Interviewer: The target is a bacterial DUF2283 domain-containing protein: MKDFKVIYDEEEDILYIAKEGKEEEVVELSPGVNVELDSSGKLIGIELFNASAILKDVIEPLDKRIKAA

The starting antibody Fv, numbered sequentially along each chain, is: VH: QVQLVQSGGGVVQPRRSLRLSCAASGFTFGDSVMHWVRQAPGKGLEWVAVIRSDGSEKYYADSVKGRFTVSRDNSKNTLYLQMNSLRAEDTSVYYCARQSGKRPSKSPLGTPPLTWGQGTLVTVSS VL: QPVLTQPPSASGSPGQRVTISCSGSSSYIGRAAVNWYQQLPGTAPKLLIYSNAYRRSGVPDRFSGSKSGTSASLAISGLQSEDEAVYYCAAADSSVPGGVVFGGGTKLTVL

Backbone model:
Amino acid sequence: MKDFKVIYDEEEDILYIAKEGKEEEVVELSPGVNVELDSSGKLIGIELFNASAILKDVIEPLDKRIKAA
Amino acid sequence: QVQLVQSGGGVVQPRRSLRLSCAASGFTFGDSVMHWVRQAPGKGLEWVAVIRSDGSEKYYADSVKGRFTVSRDNSKNTLYLQMNSLRAEDTSVYYCARQSGKRPSKSPLGTPPLTWGQGTLVTVSS
Amino acid sequence: QPVLTQPPSASGSPGQRVTISCSGSSSYIGRAAVNWYQQLPGTAPKLLIYSNAYRRSGVPDRFSGSKSGTSASLAISGLQSEDEAVYYCAAADSSVPGGVVFGGGTKLTVL
Repeated sequence: MKDFKVIYDEEEDILYIAKEGKEEEVVELSPGVNVELDSSGKLIGIELFNASAILKDVIEPLDKRIKAA
Repeated sequence: QVQLVQSGGGVVQPRRSLRLSCAASGFTFGDSVMHWVRQAPGKGLEWVAVIRSDGSEKYYADSVKGRFTVSRDNSKNTLYLQMNSLRAEDTSVYYCARQSGKRPSKSPLGTPPLTWGQGTLVTVSS
Repeated sequence: QPVLTQPPSASGSPGQRVTISCSGSSSYIGRAAVNWYQQLPGTAPKLLIYSNAYRRSGVPDRFSGSKSGTSASLAISGLQSEDEAVYYCAAADSSVPGGVVFGGGTKLTVL
């Protein structure tokens, strides 16, 4: 099945990318970027605050290409 | 806009049961972790319960464990709290609240309950 | 379960700056994402600040959060009469998945 599910909270601009698993540890990589790790240290989730600012340089160009197709 | 509309409160005698409902709209309910939080009259906030987005994990405060059951029906976008063996100290306004994400976590990091319902008063009176 | 301690009250005049503290054990507070809720009389709590310093969408800039190794703080600048409310700090309860611990609340009075 799908490994990672993407959940975007539009009102709060928070992006959550996660798969099934039991988190053992959550690590703040930088302000607004948290990663969830299982007991073997494998990545099972990512949480981004202010996600639209991070992704706008990618999403807007992709949206234009999709609509032009 | 995100909305949580609560119902099911009232006055009930001790040792009786009551079921609270929380109807959700304006977001994908099945993608949200849901909480119950209560507030006794004139007192502070007390966390009660949490349920995973798919309903597969449920956790409770010690004060209600064994007596309260949280559940959800994602096809109806509705969260429930079944309260059994009610006691006078359960008298509170009960709030439902949503949190982004798929799973409850012990981590000290991450987002909190973001949006709350209007509250439902439960009075347990002998 | 961690305990979050807040002063029971705070006050300030319109236009002034008020700071509300939230303290717990230094090892926990240093690692915790501290959140701040505003509760106006007769209403549900409203999230203002999450993860120590992130303002929720629609919250005015005059609300700010910060954290030192021993405590977290909510600051309100340019105090207005509508800021009269009870303010709660909150953090995850590390003893139970998804659990939340709330401070006792600080009643802010605008003089």

Designer: All structures and effects here are predictions, with no binding measurements behind them.

Interviewer: The first design changes heavy Ser32 to Tyr and heavy Lys102 to Met. The serine has no stable contact, and the lysine rests on target Tyr16. Is stronger binding predicted?

Designer: Yes, and this becomes the working design. The tyrosine meets target Ile7, while the methionine covers Tyr16, Ala18 and Lys19. Both probably bury more nonpolar surface, though heavy Thr111 loses some contacts.

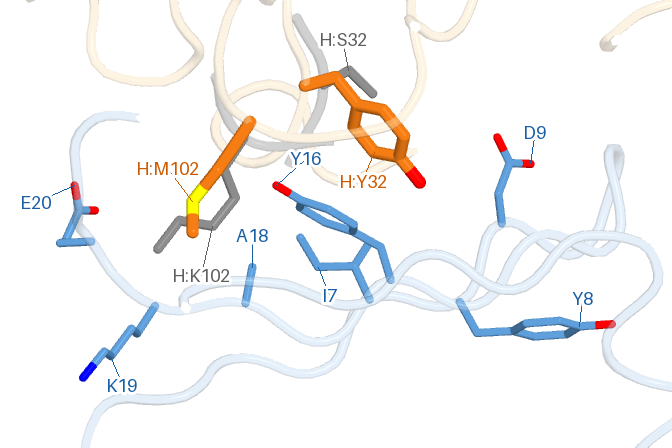
Heavy Lys102 to Met and Ser32 to Tyr near target Ile7, Tyr16 and Ala18, with old side chains gray, new ones orange and target residues blue. Each close-up shows one of several predicted models, with close polar atoms joined by dashes; the text follows the consensus of the predictions, so the two can differ.

Interviewer: Next come heavy Arg103 to Tyr and light Ser57 to Arg. Arg103, in CDR-H3, forms a salt bridge with target Glu36 and hydrogen-bonds to Tyr16 and the Lys19 and Gly21 backbone. Ser57 grazes target Glu11. Is association disrupted?

Designer: Yes, it is predicted to weaken. Light Arg57 reaches target Glu10 and Asp13, but the tyrosine only hydrogen-bonds to Glu36. It likely cannot match arginine's charge and multiple donors.

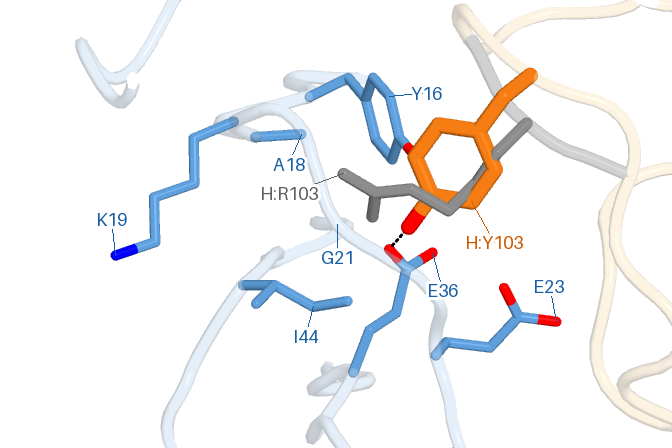
Heavy Arg103 to Tyr, with target Lys19, Gly21 and Glu36.

Interviewer: What about heavy Ser107 to Phe, light Tyr50 to Gln and light Ser57 to Gln? The serines lie by target Val26 and Glu11, respectively, and the tyrosine contacts Phe49 and the Glu12 backbone. Does binding strengthen?

Designer: No, predicted binding weakens. The pose moves, Phe107 leaves target Val26, and Gln50 keeps only Phe49. Heavy Asp31 also loses its salt bridge to target Lys5. No single replacement can be blamed.

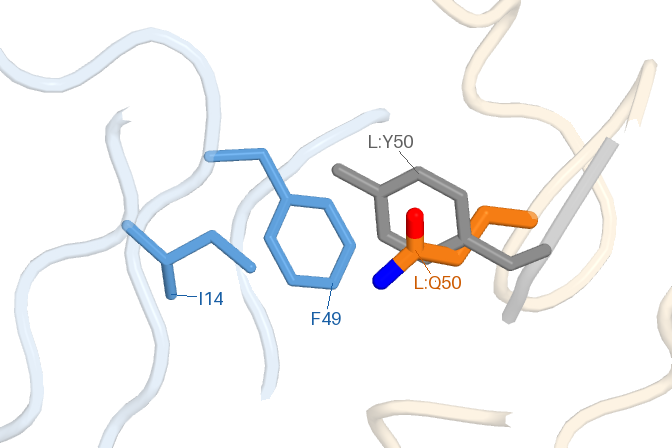
Light Tyr50 to Gln near target Ile14 and Phe49, with the old binder overlaid on the new pose.

Interviewer: Consider heavy Tyr59 to Asn and heavy Arg103 to Asp. The tyrosine brushes target Lys22, and the arginine pairs with Glu36. Is that an improvement?

Designer: No, it is a large predicted step backward, with no reliable placement on the target. An aspartate facing target Glu36 would plausibly turn attraction into repulsion.

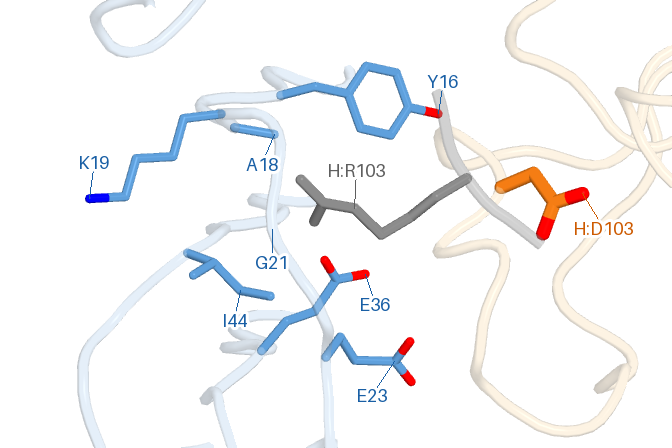
Heavy Arg103 to Asp, with target Tyr16, Glu23 and Glu36.

Interviewer: Now heavy Ser53 to His and heavy Ser100 to Val. Ser53 has no lasting contact, and Ser100 sits against target Ile14. An upgrade?

Designer: Yes, a predicted upgrade, and both join the working design. The histidine hydrogen-bonds to target Glu20, and the valine packs against Asp9 and Tyr16. A donor for an acid and a nonpolar group beside a ring may both help.

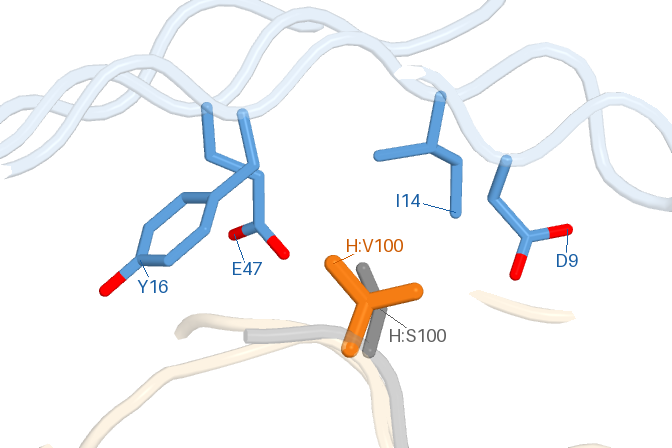
Heavy Ser100 to Val, with target Asp9, Ile14 and Tyr16.

Interviewer: Take heavy Val100 to Ser, heavy Thr111 to Val and light Tyr54 to Phe. Val100 touches target Asp9 and Tyr16, the other two touch Phe49, and Tyr54 also hydrogen-bonds to the Gly32 backbone. Is stronger binding expected?

Designer: No, it appears comparable, so none is kept. Ser100 hydrogen-bonds to target Glu47, Val111 stays on Phe49, and Phe54 trades its hydrogen bond for packing on Pro31 and Gly32. Gains and losses may cancel.

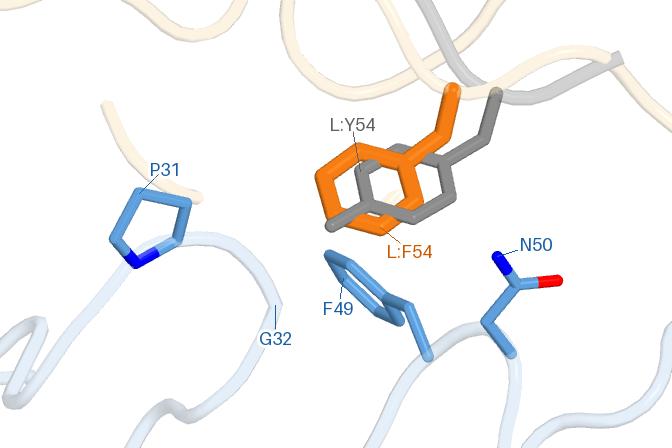
Light Tyr54 to Phe, with target Pro31, Gly32 and Phe49.

Interviewer: Then heavy Val100 to Leu, heavy Pro113 to Ser and light Ala53 to Ser. Only the valine has steady contacts, with target Asp9 and Tyr16. Is association disrupted?

Designer: No, it is predicted to improve, and all three carry forward. Leucine adds target Ile14, Ser113 skims Glu12, and light Ser53 stays unengaged. Light Ser57 gains hydrogen bonds to the target's Glu10 and Glu11 backbone, so the benefit may be partly indirect.

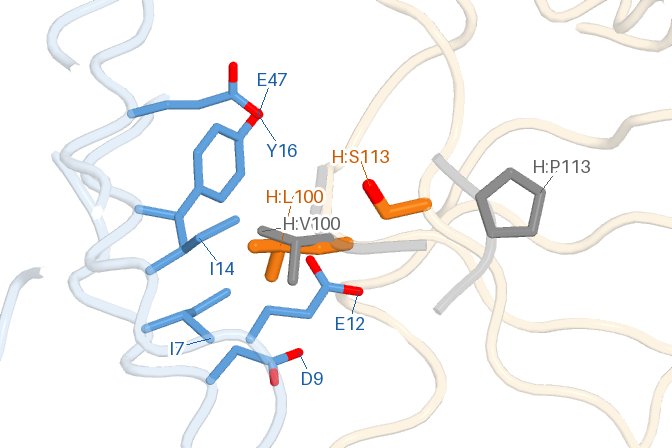
Heavy Val100 to Leu and Pro113 to Ser, with target Glu12, Ile14 and Tyr16.

Interviewer: Suppose heavy Asp31 goes to Gln, heavy Gly101 to Phe and heavy Met102 to Phe. The aspartate pairs with target Lys5, the glycine grazes Tyr16, and the methionine spans Tyr16 and Ala18 through Glu20. Does binding strengthen?

Designer: No, it is modelled as much weaker. Both rings pack against target Tyr16, but heavy Leu100 loses that contact, and Gln31 cannot form the salt bridge. Crowding and lost charge may outweigh the added surface.

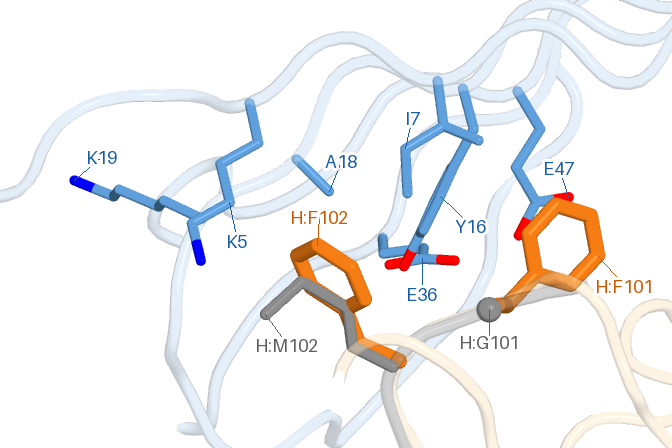
Heavy Met102 to Phe and Gly101 to Phe, with target Ile7, Tyr16 and Glu47.

Interviewer: How about heavy Gly101 to Val, heavy Ser107 to Phe and heavy Ser113 to Arg? They currently lie by target Tyr16, Val26 and Glu12, respectively. An improvement?

Designer: No, a large predicted setback. Val101 meets target Tyr16, Phe107 covers Glu24 through Val26, and Arg113 pairs with Glu47. Those contacts hardly explain it, although some light chain contacts vanish. The loop may need glycine's flexibility.

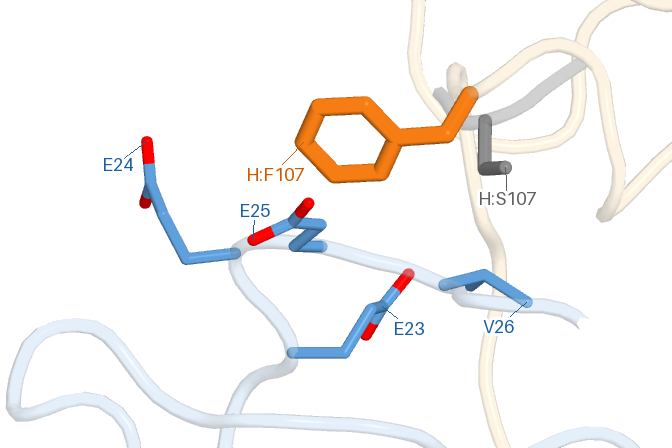
Heavy Ser107 to Phe, with target Glu23 through Val26.

Interviewer: Next, heavy Leu100 to Phe and light Ser57 to Arg. The leucine touches target Asp9, Ile14 and Tyr16, and the serine holds the Glu10 and Glu11 backbone. An upgrade?

Designer: No, a predicted downgrade. Arg57 keeps most of those bonds and the ring adds target Ile7, but heavy Met102 loses Ala18, Lys19 and its backbone bond to Tyr16. The ring may displace this stretch of loop.

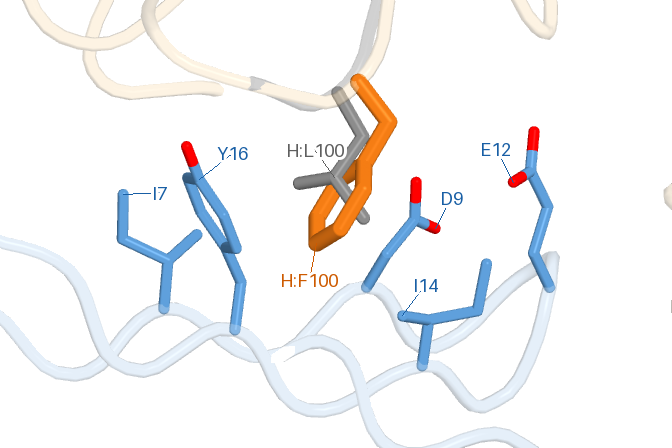
Heavy Leu100 to Phe, with target Ile7, Ile14 and Tyr16.

Interviewer: Now heavy Arg103 to Met, light Arg56 to Tyr and light Ser57 to Lys. The arginines pair with target Glu36 and Glu11, respectively, and the serine bonds to the backbone around Glu11. Is stronger binding predicted?

Designer: No, it appears far weaker. Tyr56 hydrogen-bonds to target Glu12, but the methionine and lysine make only glancing contact. Losing these salt bridges and backbone bonds probably costs heavily on so acidic a surface.

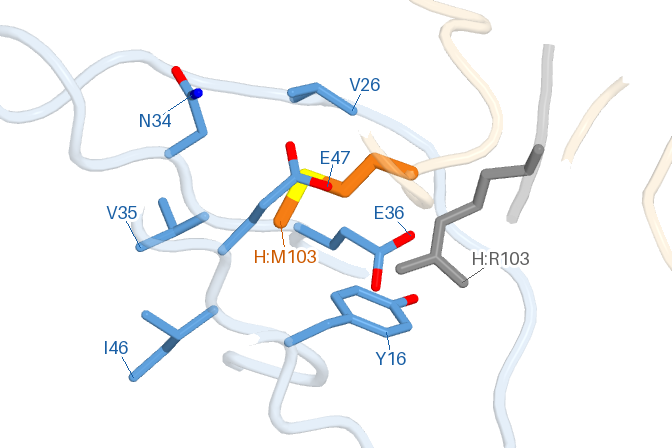
Heavy Arg103 to Met near target Tyr16 and Glu36, with the old binder overlaid on the new pose.

Interviewer: Consider heavy Met102 to Lys and heavy Arg103 to Trp. The methionine covers target Tyr16 and Ala18, while the arginine bonds to Glu36 and nearby backbone. Is association disrupted?

Designer: Yes, severely in the prediction. Lysine hardly engages, and tryptophan packs against target Gly21, Glu23 and Ile44 without polar bonds. A positive charge next door apparently cannot substitute for the arginine.

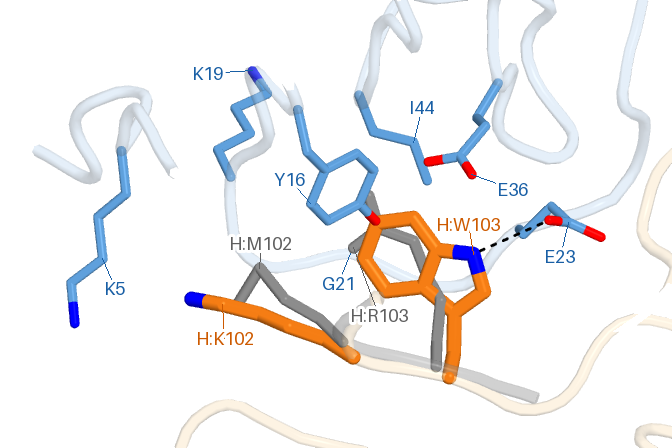
Heavy Arg103 to Trp and Met102 to Lys, with target Tyr16, Glu36 and Ile44.

Interviewer: What of heavy Asp31 to Gly, heavy Arg52 to Gln and light Tyr50 to Phe? The first two pair with target Lys5 and Glu20, and the tyrosine hydrogen-bonds to the Glu12 backbone. Does binding strengthen?

Designer: No, predicted binding falls sharply, and the complex has no dependable arrangement. Each replacement removes a polar anchor, a plausible combined cause.

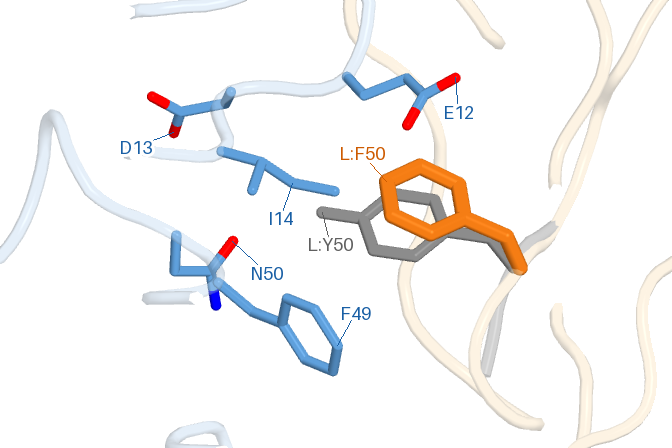
Light Tyr50 to Phe near target Glu12, Ile14 and Phe49, with the variant overlaid on the earlier pose.

Interviewer: Then heavy Asp54 to Met and heavy Ser107 to Val. The aspartate sits near the like charge of target Glu20, and the serine touches Val26. An improvement?

Designer: No, a major predicted step backward, with the pose left uncertain. The contacts do not explain it, since removing a repulsion should help. Either residue might support its loop's shape.

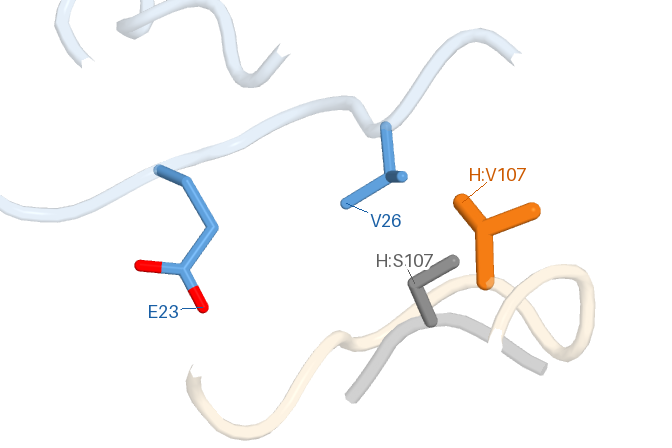
Heavy Ser107 to Val, with target Glu23 and Val26.

Interviewer: Take heavy Arg98 to Asn and heavy Arg103 to Tyr, where the arginines form salt bridges with target Asp9 and Glu36. An upgrade?

Designer: No, a steep predicted downgrade. Asparagine loses steady contact, while tyrosine hydrogen-bonds to target Glu36 and the Ile44 backbone. Neutral donors seem poor substitutes for these charge pairs.

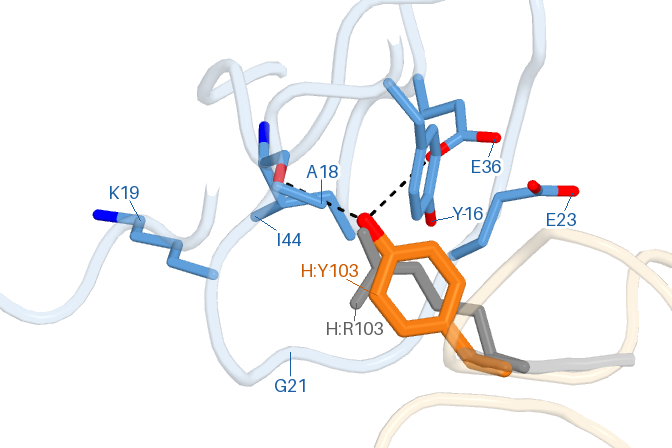
Heavy Arg103 to Tyr, with target Glu23, Glu36 and Ile44.

Interviewer: Now heavy Leu100 to Val, heavy Thr111 to Val and heavy Pro112 to Arg. The leucine touches target Asp9, Ile14 and Tyr16, and the others have no stable contact. Is stronger binding expected?

Designer: Yes, and this becomes the working design. Val100 keeps those partners, while Val111 packs against target Ile14, Glu47 and Phe49, its backbone bonding to Glu47. Arg112 finds no steady partner. Both valines appeared earlier, so replacing the proline may let the loop settle, though nothing isolates that.

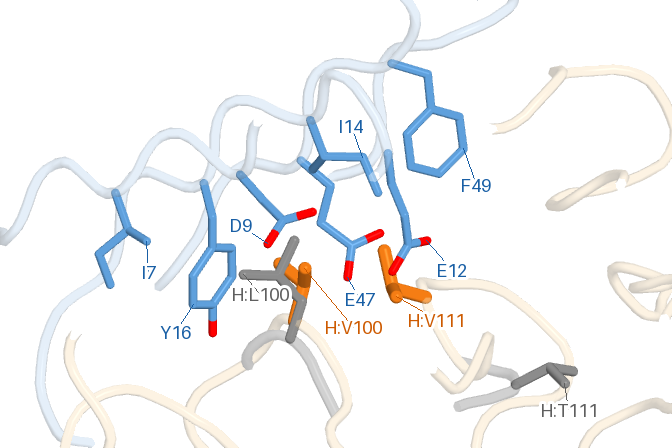
Heavy Leu100 to Val and Thr111 to Val, with target Ile14, Glu47 and Phe49.

Interviewer: And heavy Arg103 to Ile with heavy Ser107 to Met? The arginine holds target Glu36 and the Lys19 and Gly21 backbone, and the serine touches Val26. Is association disrupted?

Designer: Yes, it is predicted to be far weaker. The binder repositions, both new side chains make only faint contact, and heavy His53 loses target Glu20. Isoleucine offers none of arginine's polar bonds, a likely cause.

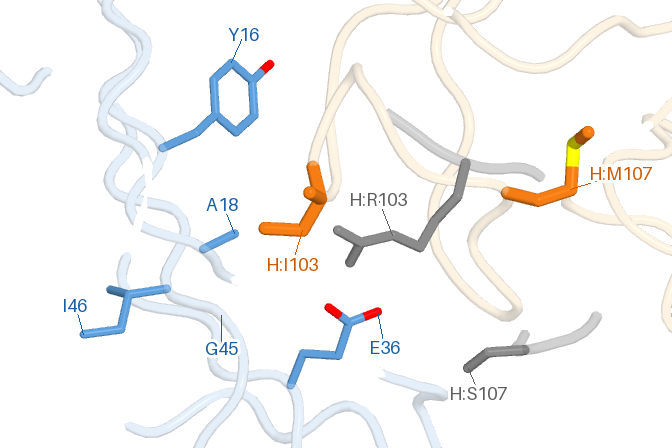
Heavy Arg103 to Ile and Ser107 to Met near target Tyr16 and Glu36, with the old binder overlaid on the new pose.

Interviewer: Which design is best overall?

Designer: The one that introduces heavy Arg112, predicted to bind far better than the start through a confidently modelled interface: VH: QVQLVQSGGGVVQPRRSLRLSCAASGFTFGDYVMHWVRQAPGKGLEWVAVIRHDGSEKYYADSVKGRFTVSRDNSKNTLYLQMNSLRAEDTSVYYCARQVGMRPSKSPLGVRSLTWGQGTLVTVSS VL: QPVLTQPPSASGSPGQRVTISCSGSSSYIGRAAVNWYQQLPGTAPKLLIYSNSYRRSGVPDRFSGSKSGTSASLAISGLQSEDEAVYYCAAADSSVPGGVVFGGGTKLTVL

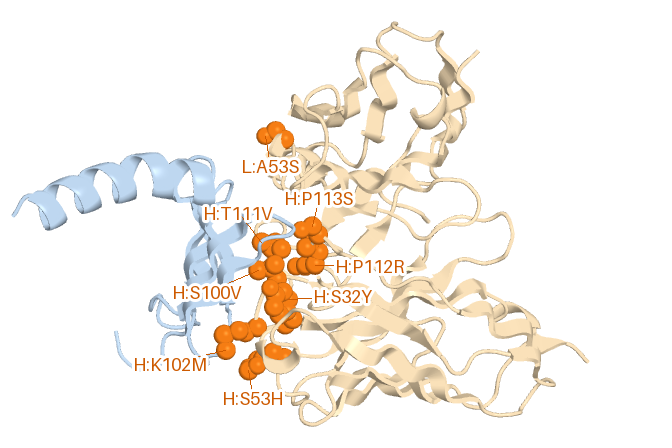
The final complex, with the target pale blue, the binder pale orange and side chains that differ from the start as orange spheres.

Interviewer: What does this target want from a binder?

Designer: The predictions favor charged anchors around a nonpolar center. Heavy Arg103 is the best supported: every design replacing it fares worse, though always alongside other replacements. Heavy Arg98, heavy Arg52 and light Arg56 meet target Asp9, Glu20 and Glu11, while heavy Asp31 meets Lys5.

In the center, they favor moderate nonpolar side chains, with heavy Val100, Met102 and Val111 covering target Ile14, Tyr16, Ala18 and Phe49. Heavy Tyr32 and His53 and light Tyr50 and Ser57 supply hydrogen bonds around them.

They disfavor neutralizing the anchors, putting phenylalanine at heavy 100 to 102, and enlarging heavy Gly101, heavy Ser107 or light Ser57, even when the larger residue adds contacts.